Interviewer: What is the target?

Designer: Bacterial phosphoribosylglycinamide formyltransferase, an enzyme of purine synthesis.

Interviewer: These are the starting sequences.

Target: MKIAVLISGTGSNLKALIDAQKNREFKSEIVLVLSNKDAKGLEYAREAGISWAIIKTDEEMLQELESHSVDFIVLAGYLKKISSKILDKYENRIINIHPSLLPKYGGRGFYGLSVHEAVFKNKDRESGVTVHYVNEKVDGGEIILQEKIDISKCNSPVEIRDEVLKIEHSILKKAIAKIEEEI

Binder, a 65-residue minibinder: QSLYEELGFTFEEMYEIDKIYLKNFDEAMKLFEKRLREKGAKVEFDDDLEDELYMLAHDVEEALQ

Co-folded model of the target and the binder:
Amino acid sequence: MKIAVLISGTGSNLKALIDAQKNREFKSEIVLVLSNKDAKGLEYAREAGISWAIIKTDEEMLQELESHSVDFIVLAGYLKKISSKILDKYENRIINIHPSLLPKYGGRGFYGLSVHEAVFKNKDRESGVTVHYVNEKVDGGEIILQEKIDISKCNSPVEIRDEVLKIEHSILKKAIAKIEEEI
Amino acid sequence: QSLYEELGFTFEEMYEIDKIYLKNFDEAMKLFEKRLREKGAKVEFDDDLEDELYMLAHDVEEALQ
Repeated sequence: MKIAVLISGTGSNLKALIDAQKNREFKSEIVLVLSNKDAKGLEYAREAGISWAIIKTDEEMLQELESHSVDFIVLAGYLKKISSKILDKYENRIINIHPSLLPKYGGRGFYGLSVHEAVFKNKDRESGVTVHYVNEKVDGGEIILQEKIDISKCNSPVEIRDEVLKIEHSILKKAIAKIEEEI
Repeated sequence: QSLYEELGFTFEEMYEIDKIYLKNFDEAMKLFEKRLREKGAKVEFDDDLEDELYMLAHDVEEALQ
């Protein structure tokens, strides 16, 4: 597959995917990195010699995706909602990573630290990461992979975030490898 | 550029919204809309405004790291 990775921030998941590609942990190629803003993580694309762009409109996004013959889209800390125009064109070819055990702590209002705040407030003993297909509903698509982590020793939402990050960087490459086997 | 950056939100203004966001998304949206209107923005509740709130919260939380 020819993959586009979409980011809005520091791009730690993008960095993990670039490293996994270099190590041949999956066969697909990252051909494009897109962001809605001048995100720090774009530096990883530049350093790796991967084409990158900052896009503001659906038309700009579609043009970049088409010009690079993108087959598959990976949302890796991308904060903007994917429009119906993009969803229709890339039906069943968009995946997202979410730092909870979906369906728990998914959907409206659950981004970033607010997820881990809810986990901590509810005194859950486990948290985790979910990779899923994207549809019209926020965090509502079919689950591809999910990994648990014991957080019973965490004393703050920030500690939960840090524990979850340990598995977050590894699950996305596994999801890509699984999808490749199903083609 | 984000709407709150264009309108010149201070870190303190954004931090206030983020603190509410962590506990009550709908209340944070109401405050965000109010602050946007106070700065002269024409605002309607829609998915674009929700995305702006997520980006605001991201910026605050990244700055606090």

Where do they meet?

Designer: Mostly at target loops around T10, K37, L79 to K81 and R108 to Y111, beside a helix bearing L113, S114 and E117. All structures and outcomes here are computational predictions, and none has been measured.

Interviewer: The first mutant of the binder is I20V/D51E/H58N. What do the original residues touch?

Designer: I20 has no stable contact. D51 rests against target K80 and hydrogen-bonds to the K81 backbone, while H58 lies against target L79 and Y111, hydrogen-bonding to the latter. The mutant is expected to enhance affinity and becomes the running best. E51 preserves the aspartate's contacts, N58 keeps L79, and binder E62 gains a hydrogen bond to the target T10 backbone. A smaller residue at 58 may let the helix settle, though no edit is isolated.

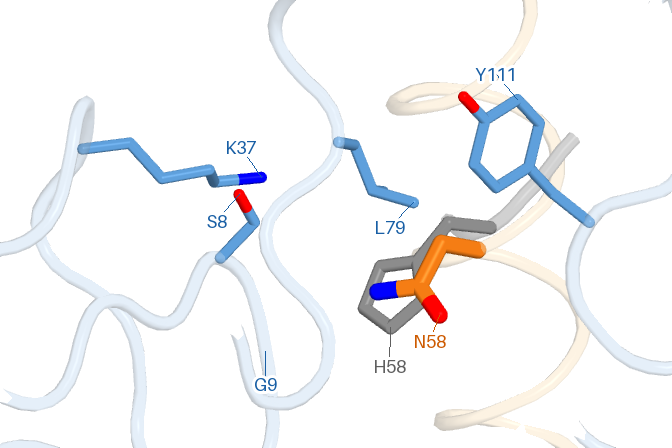
H58N near target S8, G9, K37, L79 and Y111, with the old side chain gray, the new one orange and target residues blue. Here and below, any dashes link polar atoms that lie close in one sampled model; a bond that most other predictions lack is treated as absent in the text.

Interviewer: What about L22H/E61F?

Designer: L22 nestles against target L113, S114 and E117, and E61 touches L113 and hydrogen-bonds to its backbone. By the score, this is far inferior, with no reliable pose. Histidine makes a greasy contact more polar and phenylalanine cannot form that hydrogen bond, so either could be responsible.

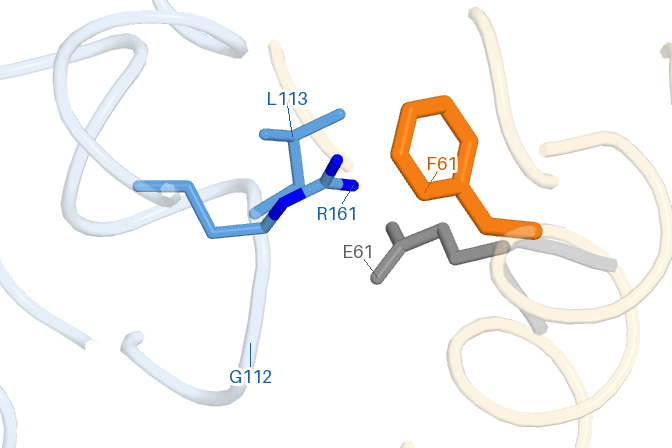
E61F, overlaid on the earlier pose, beside target G112, L113 and R161.

Interviewer: And E5L/N58D/E61Q?

Designer: E5 grazes target K37, N58 touches target L79, and E61 holds the target L113 backbone. Predicted affinity falls sharply, and the binding mode is uncertain. Glutamine may be a weaker partner for that backbone, or a charge at 58 may be poorly accommodated beside a leucine.

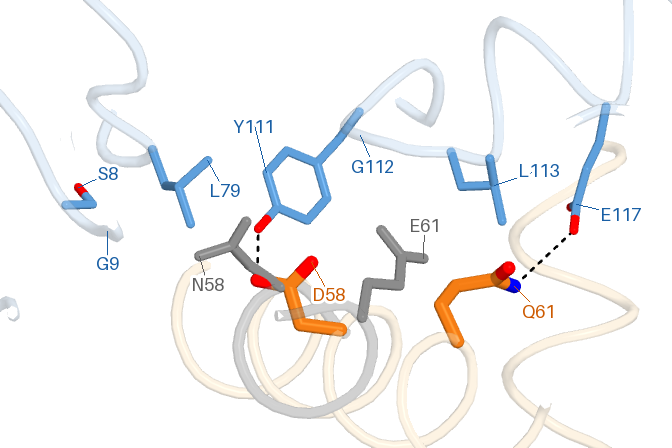
N58D/E61Q among target S8, G9, L79, Y111 and L113.

Interviewer: How does D48E/M55Q fare?

Designer: D48 makes no lasting contact, while M55 leans on target L79. The pair is expected to reduce affinity greatly, and no convincing complex emerges. A hydrophobic contact is given up, but that alone need not explain the result.

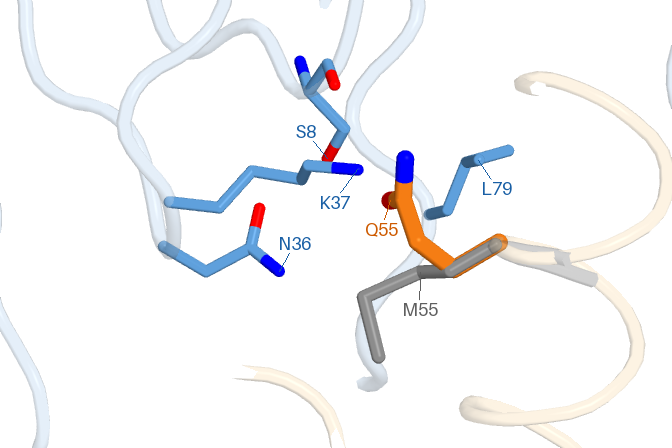
M55Q, overlaid on the earlier pose, near target S8, N36, K37 and L79.

Interviewer: What happens with D26E/E33F?

Designer: D26 forms a salt bridge with target R108, and E33 has no regular partner. The mutant is much inferior by the score and cannot be placed reliably. Glutamate keeps the charge, so the bridge may depend on length, although the new phenylalanine could also be disruptive.

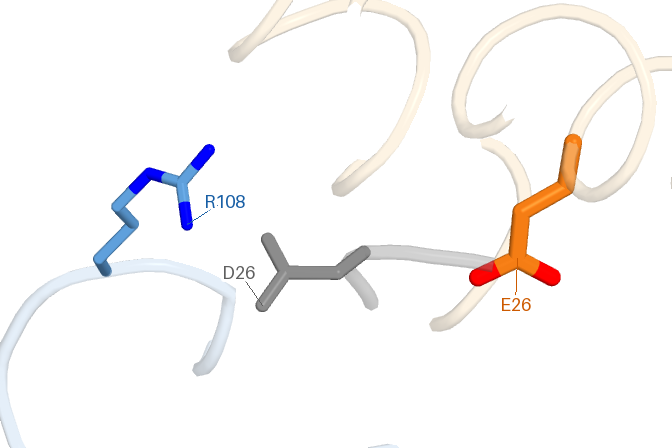
D26E, overlaid on the earlier pose, with target R108.

Interviewer: Take D18F/E51D/M55S.

Designer: D18 has no stable contact, E51 meets target K80 and the K81 backbone, and M55 sits against target L79. This mutant is superior by the score and takes over as the running best. S55 hydrogen-bonds to target K37, F18 brushes target L113, and binder E61 gains a salt bridge to target R161. D51 loses the backbone bond, and binder Q65 loosens from R161. The new polar contacts may outweigh those losses, and methionine at 55 is evidently dispensable here.

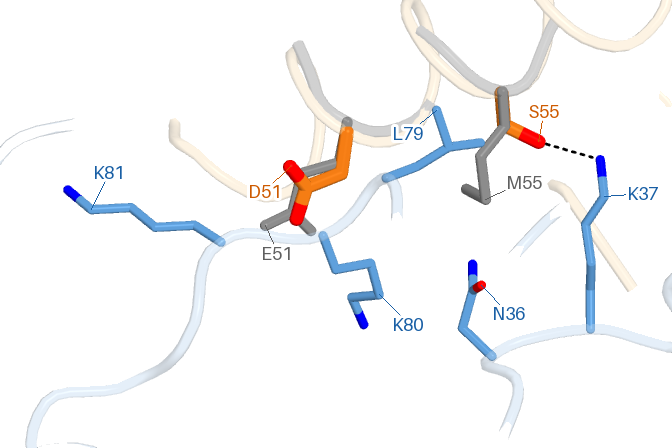
E51D/M55S beside target N36, K37, L79, K80 and K81.

Interviewer: What do you see for L22V/F25Y/D59E?

Designer: L22 covers target L113, S114 and E117, F25 lies on target R108 and G109, and D59 pairs with target K37. A large drop in affinity is predicted, with no dependable pose. Each edit is conservative, but together they shorten one side chain and extend two, perhaps spoiling a close fit.

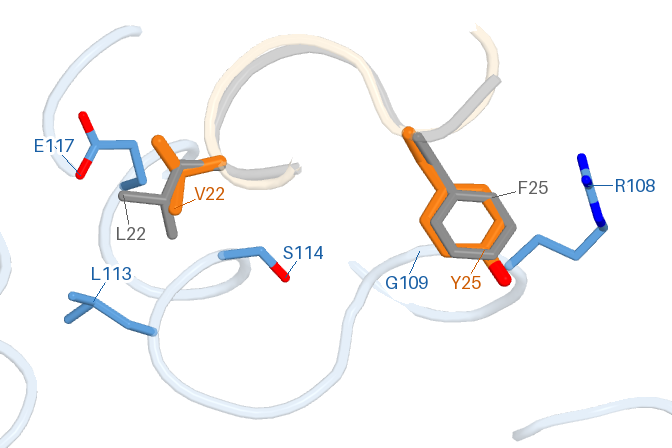
L22V/F25Y, overlaid on the earlier pose, with target R108, G109, L113, S114 and E117.

Interviewer: And Y21R/Q65V?

Designer: Y21 hydrogen-bonds to the target Y111 backbone and to S114, which it also rests on. Q65 only skims target R161. The score puts this far below the running best, and its placement is unresolved. Losing tyrosine seems the likelier cause, since flexible arginine is a poor substitute for a rigid ring that positions a hydroxyl.

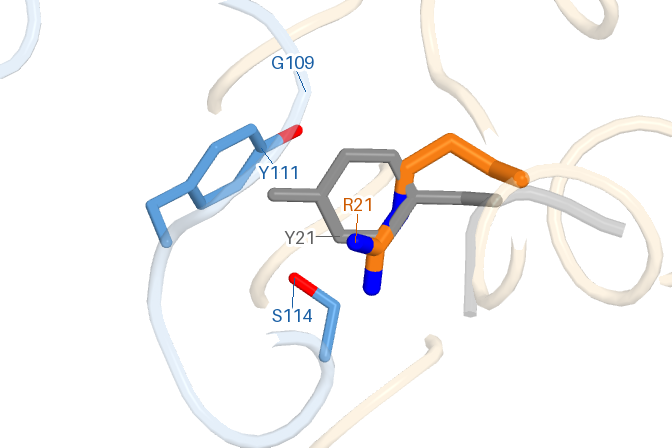
Y21R next to target G109, Y111 and S114.

Interviewer: How about Y21V/E61Y/Q65W?

Designer: Y21 and Q65 have those same contacts, while E61 links the target L113 backbone and R161. Expected affinity is greatly reduced, without a trustworthy pose. Valine offers no side-chain hydrogen bond and tyrosine no salt bridge, so two anchors are probably disturbed at once.

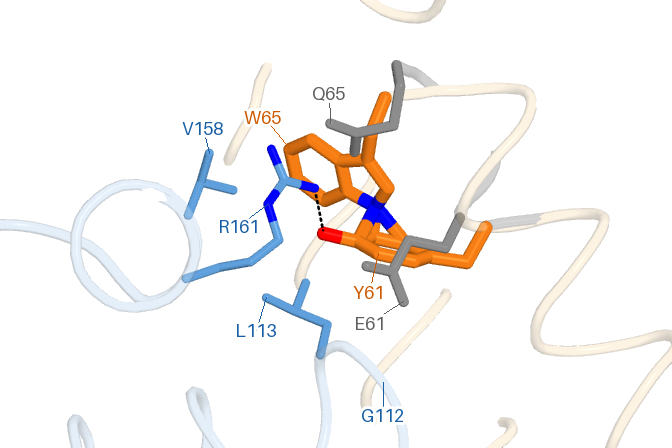
E61Y/Q65W near target G112, L113, V158 and R161.

Interviewer: What of N58K/E61D/Q65P?

Designer: N58 now touches target L79 and Y111, E61 spans target L113 and R161, and Q65 grazes R161. This is far inferior by the score, with no settled binding mode. Aspartate may be too short to reach both partners, and lysine may crowd position 58.

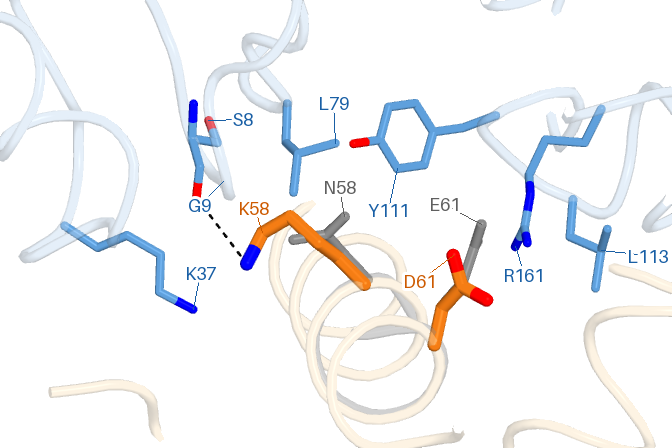
N58K/E61D among target K37, L79, Y111, L113 and R161.

Interviewer: Consider K42E/D51E.

Designer: K42 sits in a binder loop with no stable target contact, and D51 rests on target K80. The pair is expected to enhance affinity, so it becomes the running best. E51 regains the target K81 backbone bond and reaches L79, which binder N58 releases. Extra reach plausibly helps, though aspartate makes that bond in the starting design. E42 finds no partner, but its charge might suit this lysine-rich site.

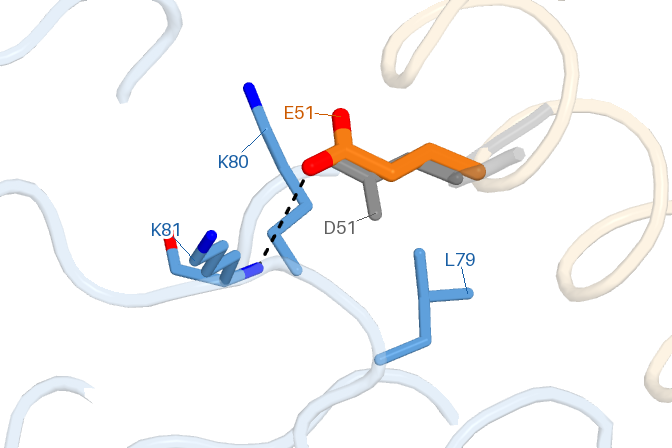
D51E with target L79, K80 and K81.

Interviewer: What does F25I/E50P/E62D do?

Designer: F25 lies on target R108 and G109, and E50 forms a salt bridge with R108. E62 touches target G9 and T10, hydrogen-bonding to the T10 backbone. Predicted affinity drops steeply, and no pose is credible. Proline removes the bridging charge and probably distorts the helix, while the other edits sacrifice a flat ring and some reach.

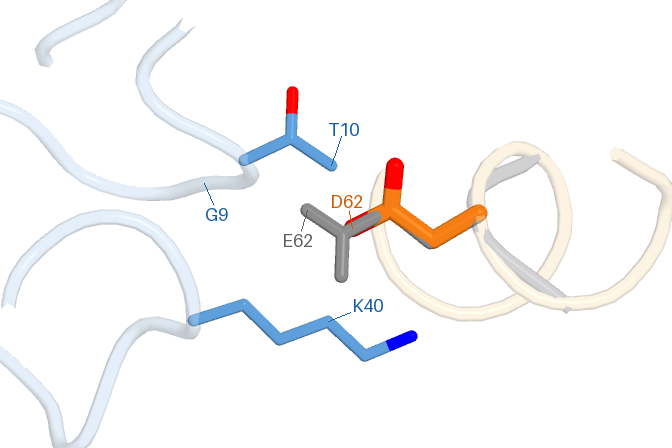
E62D, overlaid on the earlier pose, near target G9, T10 and K40.

Interviewer: And I17V/F18H/S55Q?

Designer: I17 has no regular partner, F18 brushes target L113, and S55 hydrogen-bonds to target K37. Expected affinity is essentially unchanged, so the running best stays. Q55 hydrogen-bonds to target N36 and the S8 backbone and lies against K37 and L79. Binder E5 gains a bridge to K37 and binder N58 regains L79, but H18 makes no stable contact and E61 loses its bridge to target R161. The gains and losses may cancel.

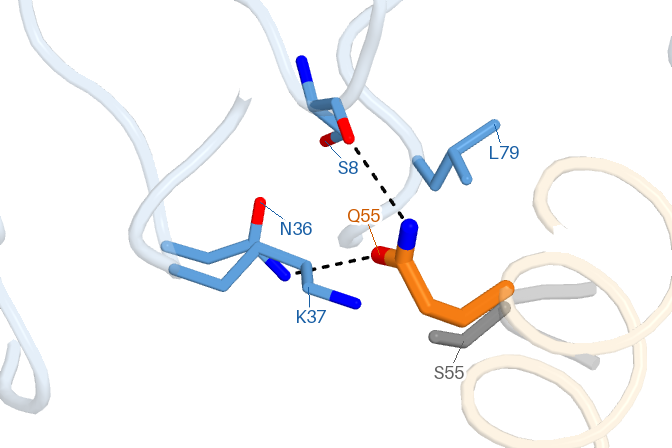
S55Q among target S8, N36, K37 and L79.

Interviewer: How does S2T/D26E/S55Q compare?

Designer: S2 makes no lasting contact, D26 pairs with target R108, and S55 bonds to target K37. By the score, the mutant is much inferior. E26 only grazes R108, Q55 only skims K37 and L79, and binder E62 slips off target G9. Since Q55 is tolerated in the previous mutant and both D26E mutants fare badly, suspicion falls on lengthening residue 26.

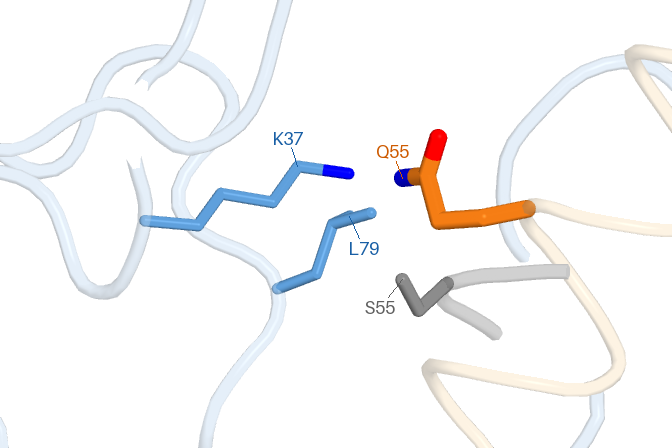
S55Q beside target K37 and L79.

Interviewer: What about F18L/E50R/Q65E?

Designer: F18 lightly touches target L113, Q65 lightly touches target T10 and R161, and E50 bridges to target R108. The edits are expected to reduce affinity severely, and the pose is uncertain. Charge reversal is the likeliest cause, since arginine at 50 would repel R108.

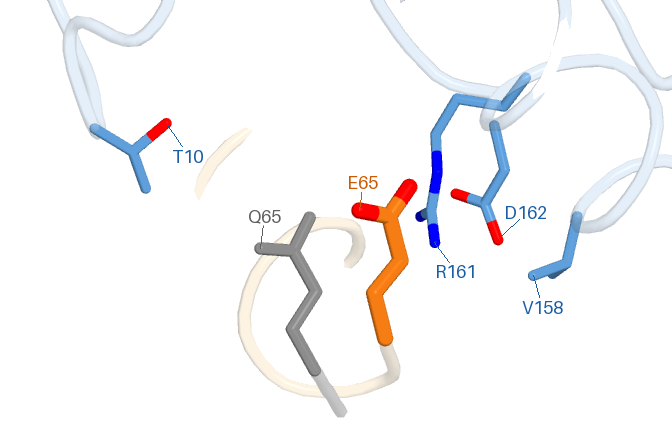
Q65E, overlaid on the earlier pose, near target T10, V158, R161 and D162.

Interviewer: And L22S/E50W/E51V?

Designer: L22 sits on target L113, S114 and E117, E50 pairs with target R108, and E51 meets target L79, K80 and the K81 backbone. This is far inferior by the score, with no reliable complex. Serine offers little hydrophobic surface, and neither tryptophan nor valine can supply an acid's interactions, so all three may contribute.

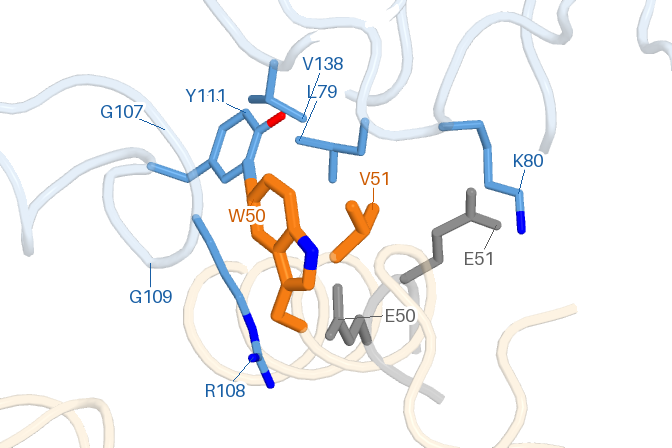
E50W/E51V near target L79, K80, R108, G109 and Y111.

Interviewer: Which design is best overall?

Designer: The one carrying D18F/I20V/K42E/D51E/M55S/H58N. It is far superior to the start by the score, and its interface is predicted with confidence.

Final binder: QSLYEELGFTFEEMYEIFKVYLKNFDEAMKLFEKRLREKGAEVEFDDDLEEELYSLANDVEEALQ

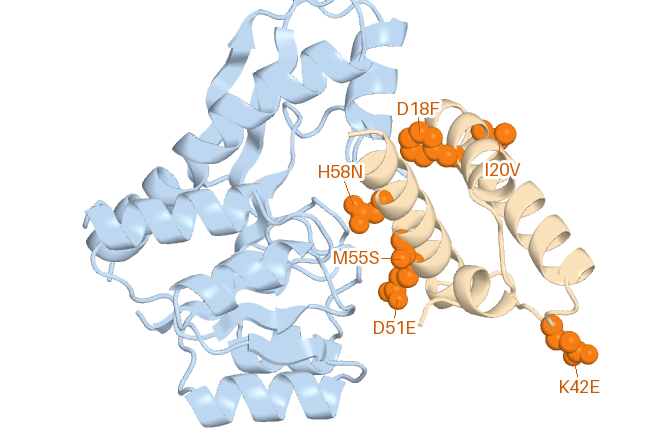
The final complex, with the target pale blue, the binder pale orange and side chains that differ from the start as orange spheres.

Interviewer: So what does this target want from a binder?

Designer: The predictions favor aromatic and hydrophobic side chains along the target stretch from R108 to E117. Binder Y21 and Y54 hydrogen-bond to its backbone, F25 covers R108 and G109, and L22 rests on the adjoining helix.

They also favor acids of suitable length: binder D26 and E50 for target R108, D59 for K37, E61 for R161 and the L113 backbone, and E51 and E62 for the K81 and T10 backbones. Compact polar residues suit binder positions 55 and 58, with serine reaching target K37 and asparagine the S8 backbone, though 55 can also accept glutamine.

The predictions argue against replacing Y21, L22, F25 or E61, lengthening D26, removing the acid at 50, or putting a charge at 58. Every mutant combines edits, so these are inferences about individual positions, and Y54 is never varied.